Antibody Fv variants against arsenate reductase

The target was arsenate reductase from Pseudomonadota: MVSMYGTPNCDTIKKARVWLELHDISYAFHNYKKEAMDAGLLHGWCKQVGWERLLNRRGLTWRKLADAQKQDVDLDKAVVLMCEYPSMIKRPVLLVDGHIEVGFSEQAYAGLFD

The starting Fv, with heavy and light chains each numbered sequentially, was: VH: QVQLVQSGAEVKKPGASVKVSCKGSGYNFKYNPMHWVRQAPGQRLEWIGEISPSDGVAKYNQKFKGRVTLTVDISASTAYMELSSLRSEDTAVYYCARAVGLDDEPRVREIWGQGTLVTVSS VL: DVVMTQSPLSLPVTPGEPASISCRSSQSLVNDFGLNLLNWYLQKPGQSPQLLIYGATLRASGVPDRFSGSGSGTDFTLKISRVEAEDVGVYYCMQKREFPHTFGQGTKVEIK

Structure prediction before any mutation:
Amino acid sequence: MVSMYGTPNCDTIKKARVWLELHDISYAFHNYKKEAMDAGLLHGWCKQVGWERLLNRRGLTWRKLADAQKQDVDLDKAVVLMCEYPSMIKRPVLLVDGHIEVGFSEQAYAGLFD
Amino acid sequence: QVQLVQSGAEVKKPGASVKVSCKGSGYNFKYNPMHWVRQAPGQRLEWIGEISPSDGVAKYNQKFKGRVTLTVDISASTAYMELSSLRSEDTAVYYCARAVGLDDEPRVREIWGQGTLVTVSS
Amino acid sequence: DVVMTQSPLSLPVTPGEPASISCRSSQSLVNDFGLNLLNWYLQKPGQSPQLLIYGATLRASGVPDRFSGSGSGTDFTLKISRVEAEDVGVYYCMQKREFPHTFGQGTKVEIK
Repeated sequence: MVSMYGTPNCDTIKKARVWLELHDISYAFHNYKKEAMDAGLLHGWCKQVGWERLLNRRGLTWRKLADAQKQDVDLDKAVVLMCEYPSMIKRPVLLVDGHIEVGFSEQAYAGLFD
Repeated sequence: QVQLVQSGAEVKKPGASVKVSCKGSGYNFKYNPMHWVRQAPGQRLEWIGEISPSDGVAKYNQKFKGRVTLTVDISASTAYMELSSLRSEDTAVYYCARAVGLDDEPRVREIWGQGTLVTVSS
Repeated sequence: DVVMTQSPLSLPVTPGEPASISCRSSQSLVNDFGLNLLNWYLQKPGQSPQLLIYGATLRASGVPDRFSGSGSGTDFTLKISRVEAEDVGVYYCMQKREFPHTFGQGTKVEIK
């Protein structure tokens, strides 16, 4: 099973989806905005790849957080933030038989299907 | 070595069935659909259908509705195409084909079986 | 079904000279991401088809630079800049935008 999570109008998501289609790979797409992100799912992702790789701390949503929300972020706090603010979940996230890939590059994607 | 090896030629009478196998080696069988294509003598290529090995879901050209069945045995790395109620116009070479994972090659690679001649004659 | 129409159906060529094959579809092959879902194949005598071009313009692994694809929407072209003896065979375009996937009639390229 191949699953991609993200938002459909993001340029990086479009590039990733084009790559999968050109390589004849079937996948399911899950829109962060349409699906309530389950805390258990995000907890599992963070346990595998680390919350630092999943939490987007470069955008406006992060900058507008209260100082207390930004301090001492750990796995549990990151999951709470991502559930509350799905825009802070990095995109795309690709799941390939339990393996988690955050972001897109042609080299990384090619390696997942070897 | 990445390859698809098909079962041998078949001679059948009208009304019979044929089952062609397509065994893969040297690649991950799971992530790409197996496509089936046929070519009658002197004619163009014709897409029959595809099957996804991961969930066993098949899609068929409606021209063959009810007569073709695609299956997969993941443990044997083998796909099967069965065509029933054979007619003389089903005489063709039948191919399996799929995209494969790359050895650090960014360009797409597609492999085809050697083809299986099915002859339907009365 | 999407109808694919190739021109010419027979193309005798002199080695070293260019060749051009046209493919037209009965409807647009562009998907939601702007990708033209058109492939070109070569079937050499006595062999299985081999992929040359995917996405209308991208060369498959191992395909020489003399092959190029162009076009968009409903009109597509395969060009061979300098034909070699090993390029003889039947060329097919195929669309994968809609089910069933459909092929053109084929263009037989042969040395005159």

All structures and effects on binding described here were inferred by computation, not observed in experiments.

The first mutant, light L35→V/G55→W, was predicted to be severely damaging. Light L35 in CDR-L1 had rested against target L22, which light G55 in CDR-L2 only grazed. The mutant could not be placed reliably on the target. Shortening one side chain while adding a bulky ring nearby may have spoiled the fit around that leucine. The starting design remained the running best.

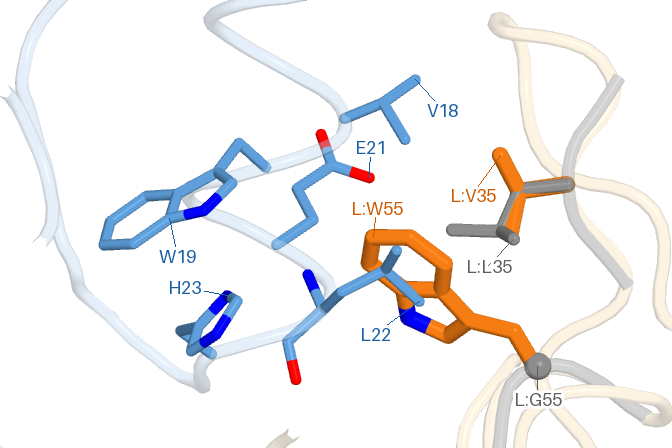
Light L35→V/G55→W overlaid on the earlier pose near target V18, L22 and H23, with old side chains gray, new ones orange and target residues blue. In every panel, a dashed line is a polar contact in that particular model; the description keeps to bonds found in a majority of the models.

Heavy Y31→N with light N31→E was also predicted to be very damaging. Heavy Y31 in CDR-H1 had lain against target V96, D97 and F113 and hydrogen-bonded to D97, while light N31 had hydrogen-bonded to target E21. No dependable binding pose emerged. Losing the aromatic ring and setting an acid beside E21 were both plausible causes.

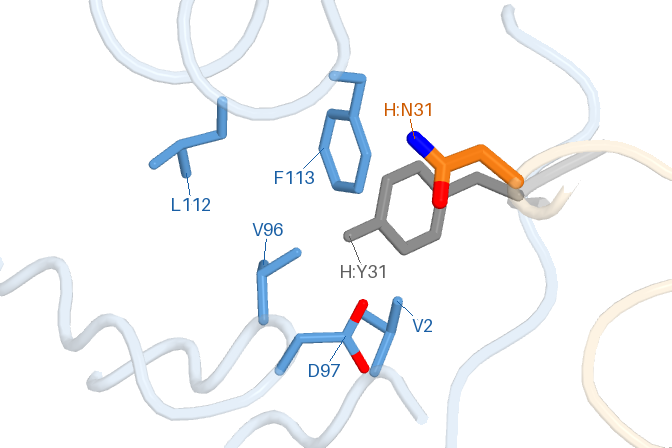
Heavy Y31→N overlaid on the earlier pose, with target V96, D97 and F113.

The prediction for heavy V108→Y with light F33→R was damaging. Heavy V108 in CDR-H3 had touched target H23, and light F33 had covered target R17, V18 and E21 along a helix. The mutant's position was too uncertain to assign new contacts, though crowding by tyrosine or repulsion between the arginine and R17 may have contributed.

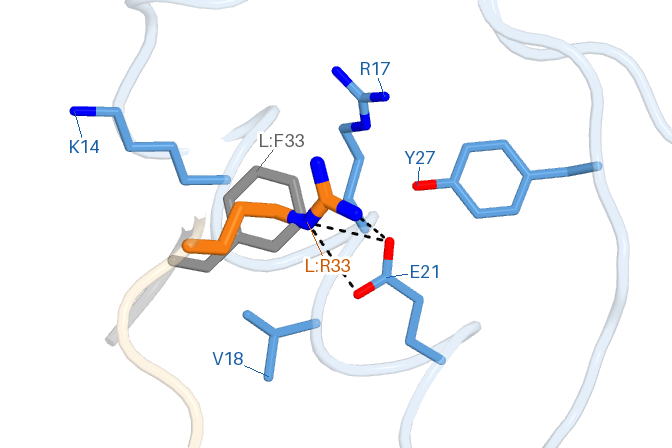
Light F33→R beside target R17, V18 and E21.

Light L58→I, in CDR-L2, was predicted to be tolerated, leaving the running best unchanged. Both side chains leaned on target L22, suggesting that this hydrophobic contact was indifferent to where the side chain branched.

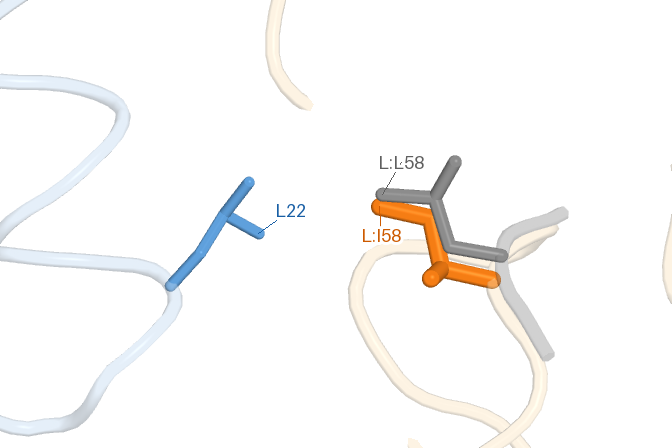
Light L58→I next to target L22.

In CDR-H3, heavy L102→N was predicted to be neutral and was not kept. Leucine and asparagine alike only brushed target D114, so the change in polarity probably had little to act on. Neighbouring heavy D103 gained contact with D114 without evident benefit.

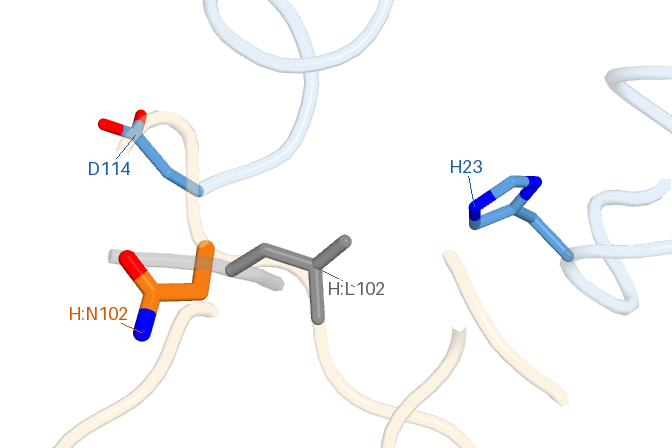
Heavy L102→N with target H23 and D114.

Heavy G101→V was predicted to be advantageous and became the running best. Glycine had scarcely reached target D114, whereas valine nestled against target W19, H23, A110 and F113, probably filling a largely hydrophobic hollow. Elsewhere, heavy D103 gained a backbone hydrogen bond to D114, and heavy N32 lost its bond to the backbone of target D24.

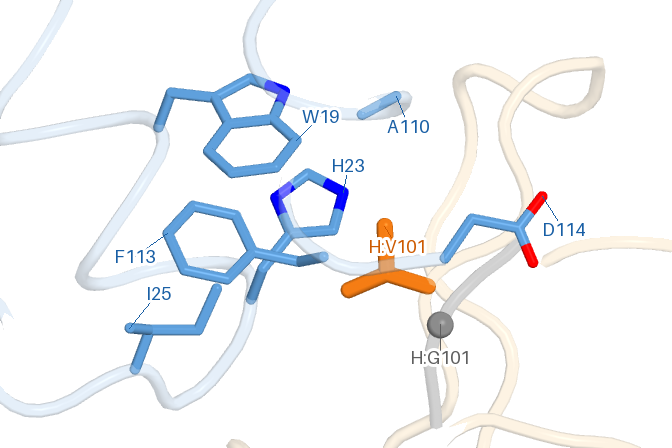
Heavy G101→V among target W19, H23, A110 and F113.

Heavy V101→L/V108→T was predicted to be damaging relative to that design. Leucine kept target W19, H23 and F113 but exchanged A110 for I25. Threonine replaced the packing on H23 with a hydrogen bond to the backbone of target L22. Heavy N32 regained its bond to target D24, and heavy D103 lost its bond to target D114. The loop may have seated less well, but neither edit could be blamed alone.

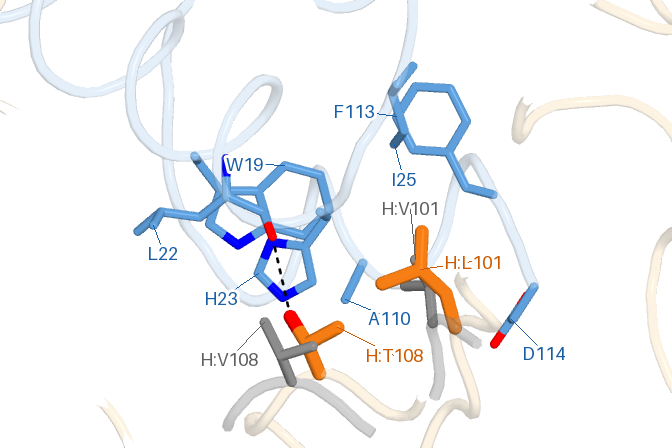
Heavy V101→L/V108→T with target W19, L22, H23, I25 and F113.

On its own, heavy Y31→L was predicted to be severely damaging. In the running best, the tyrosine contacted target V2, V96, D97 and F113 and hydrogen-bonded to D97. With leucine, no trustworthy complex was obtained. Hydrophobicity alone was apparently no substitute for a long, flat ring tipped with a hydroxyl.

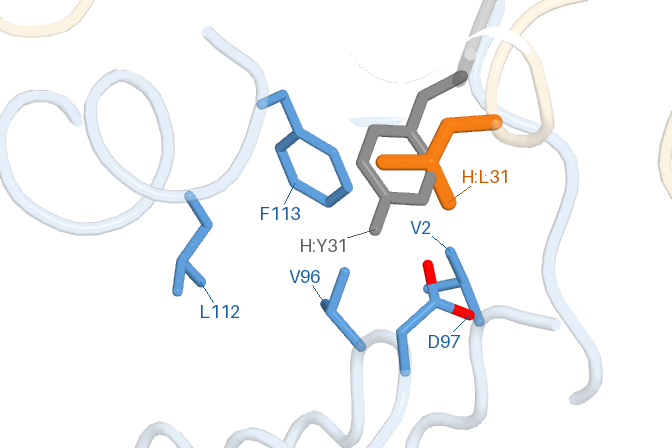
Heavy Y31→L near target V2, V96, D97 and F113.

Heavy K30→R, in CDR-H1, came out as tolerated in the prediction and was not carried forward. Arginine preserved the salt bridge to target D97, so either positive side chain seemed to serve. Heavy N32 also recovered its bond to the backbone of target D24.

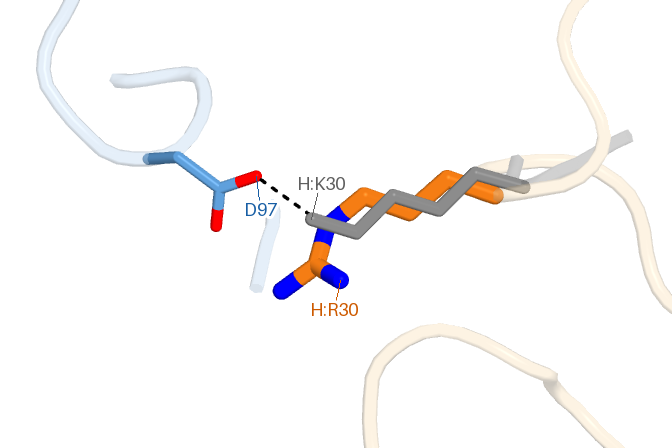
Heavy K30→R beside target D97.

For heavy N28→R/Y31→R, the predicted effect was damaging. Heavy N28 had only skimmed target F113 and D114, while R28 lay against D114 and hydrogen-bonded to its backbone. Heavy R31 formed a salt bridge with target D97 and still met F113, but lacked tyrosine's contacts with target V2 and V96. The new polar interactions may not have repaid that lost packing, although the edits were not tested apart.

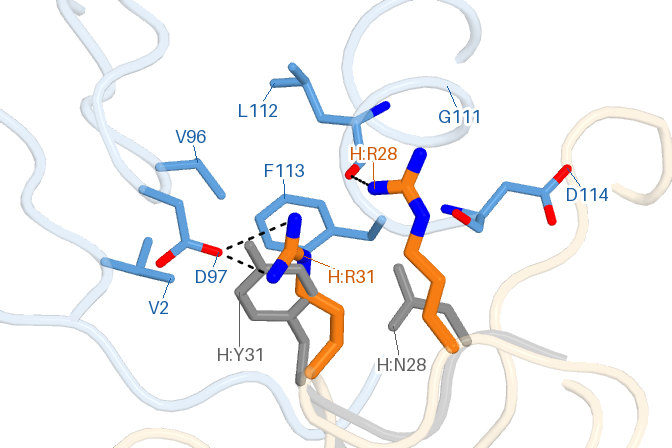
Heavy N28→R/Y31→R with target V2, V96, D97, F113 and D114.

Heavy D103→R, in CDR-H3, was predicted to be advantageous and joined heavy V101 in the running best. The aspartate had touched target A110 and D114, bringing two negative charges close together. Arginine retained the packing and backbone hydrogen bond with D114 and added a salt bridge, presumably turning repulsion into attraction.

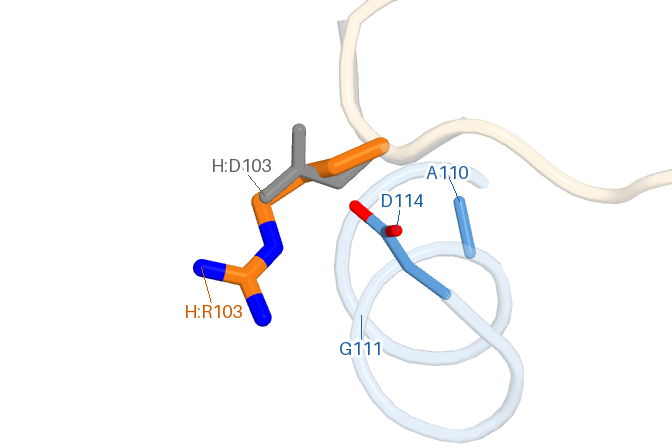
Heavy D103→R near target A110, G111 and D114.

In CDR-H2, heavy S54→D was predicted to be tolerated, with no gain to keep. Serine had hardly met target M1. Aspartate hydrogen-bonded to the M1 backbone but also sat near acidic target D97, and the two effects may have cancelled.

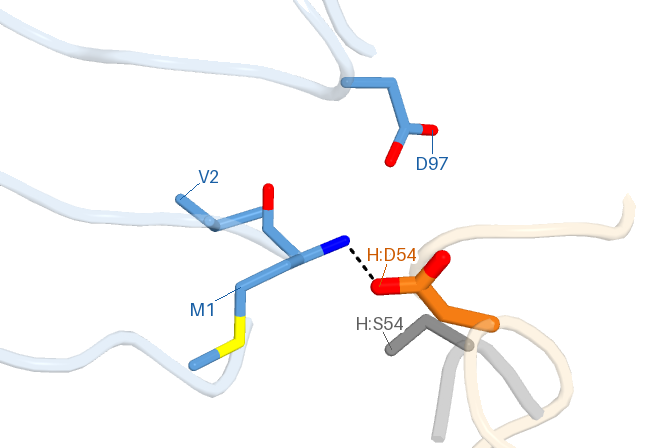
Heavy S54→D with target M1, V2 and D97.

Heavy R103→S was likewise predicted to be tolerated, and the running best retained arginine. Serine kept the packing and backbone bond with target D114 and offered a hydrogen bond in place of the salt bridge. This suggested that the earlier gain owed more to removing a negative charge than to adding a positive one.

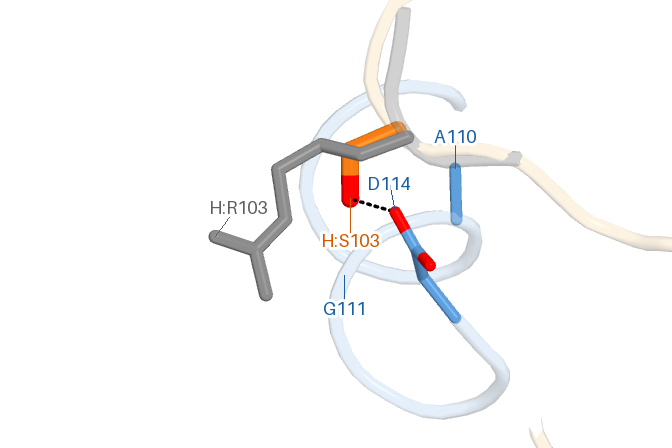
Heavy R103→S beside target A110, G111 and D114.

The reversion heavy V101→G was predicted to be damaging, so valine stayed. Its packing against target W19, H23, A110 and F113 dwindled to glancing contact with F113 and D114. Heavy K30 gained packing on target D97, which apparently did not make up for the emptied hollow.

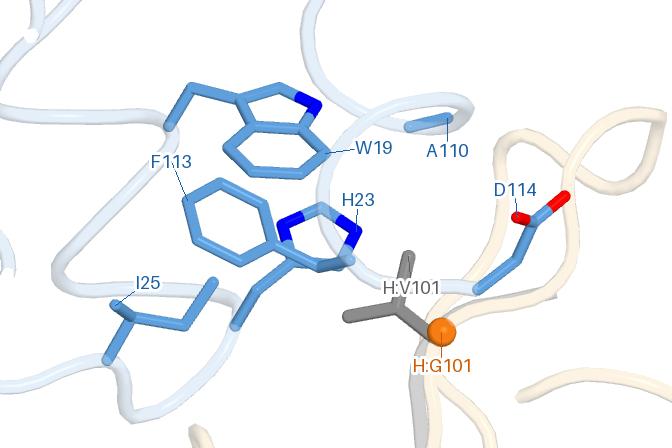
Heavy V101→G among target W19, H23, A110 and F113.

Together, heavy P33→I/S54→Q were predicted to be advantageous, and both entered the running best. Isoleucine in CDR-H1 kept proline's contact with target D24 and added a hydrogen bond between the two backbones, plausibly because it has the amide hydrogen that proline lacks. Where serine had only grazed target M1, the longer, uncharged glutamine bonded to the backbone of target V2 and S26. Heavy A99 and V108 picked up target H23 and L22, respectively, while light L58 lost L22 and heavy E110 came near the like charge of D24. The gain could not be assigned to either edit alone.

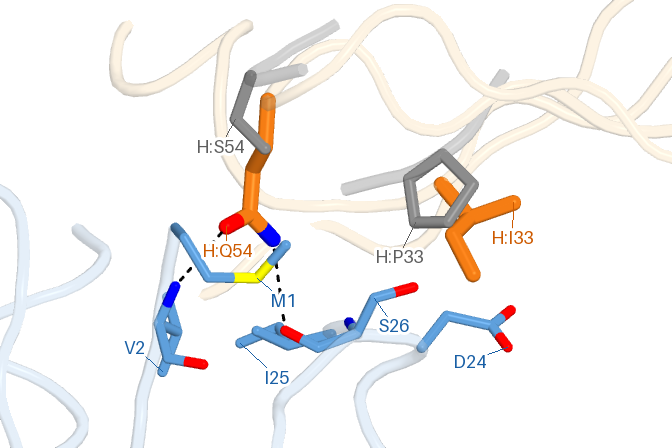
Heavy P33→I/S54→Q with target M1, V2, D24 and S26.

Light F33→I was predicted to be tolerated and was not adopted. Phenylalanine had spanned target K14, R17, V18 and E21, while isoleucine reached only R17 and V18. Light D32 gained a salt bridge to R17 but also approached acidic E21, and heavy R103 lost its backbone bond to target D114. These changes seemed roughly to balance.

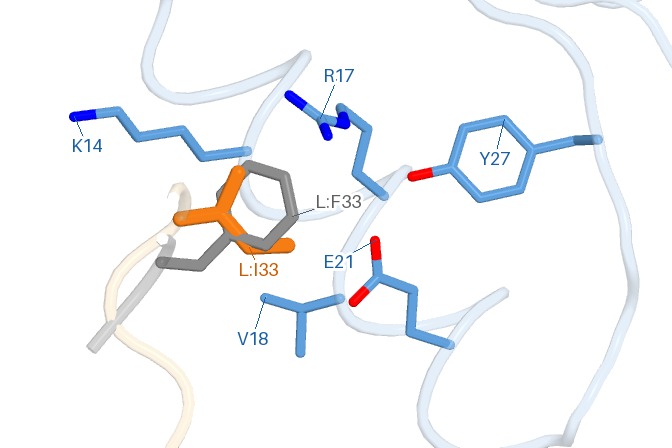
Light F33→I beside target K14, R17, V18 and E21.

The overall best design carried heavy P33→I/S54→Q/G101→V/D103→R. Its interface was modelled with confidence, and the combined edits were predicted to be highly advantageous over the start. Its sequence was: VH: QVQLVQSGAEVKKPGASVKVSCKGSGYNFKYNIMHWVRQAPGQRLEWIGEISPQDGVAKYNQKFKGRVTLTVDISASTAYMELSSLRSEDTAVYYCARAVVLRDEPRVREIWGQGTLVTVSS VL: DVVMTQSPLSLPVTPGEPASISCRSSQSLVNDFGLNLLNWYLQKPGQSPQLLIYGATLRASGVPDRFSGSGSGTDFTLKISRVEAEDVGVYYCMQKREFPHTFGQGTKVEIK

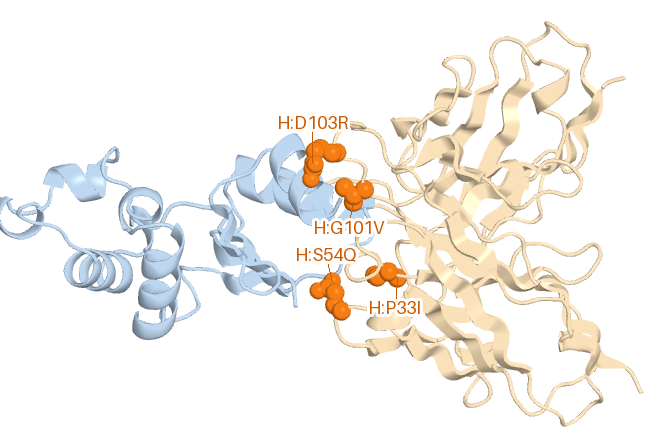
The whole final complex, with the target pale blue, the binder pale orange and side chains that differ from the start as orange spheres.

Against this target, the predictions favored tyrosine at heavy 31, spanning target V2, V96, D97 and F113, and a compact hydrophobic valine at heavy 101, against target W19, H23, A110 and F113. The target's acids were best met by positive or neutral polar partners: lysine or arginine at heavy 30 for D97, and arginine or serine at heavy 103 for D114. Heavy I33 and Q54 were favored as a pair that bonded to the target's backbone. Light 33 accepted phenylalanine or isoleucine on the target helix, and light 58 and heavy 102 each tolerated the substitution tried.

The predictions argued against replacing heavy Y31, leaving glycine at heavy 101 or keeping aspartate at heavy 103. They also favored retaining heavy V108 and light N31, L35 and G55, though less certainly, since those positions were only changed alongside other edits.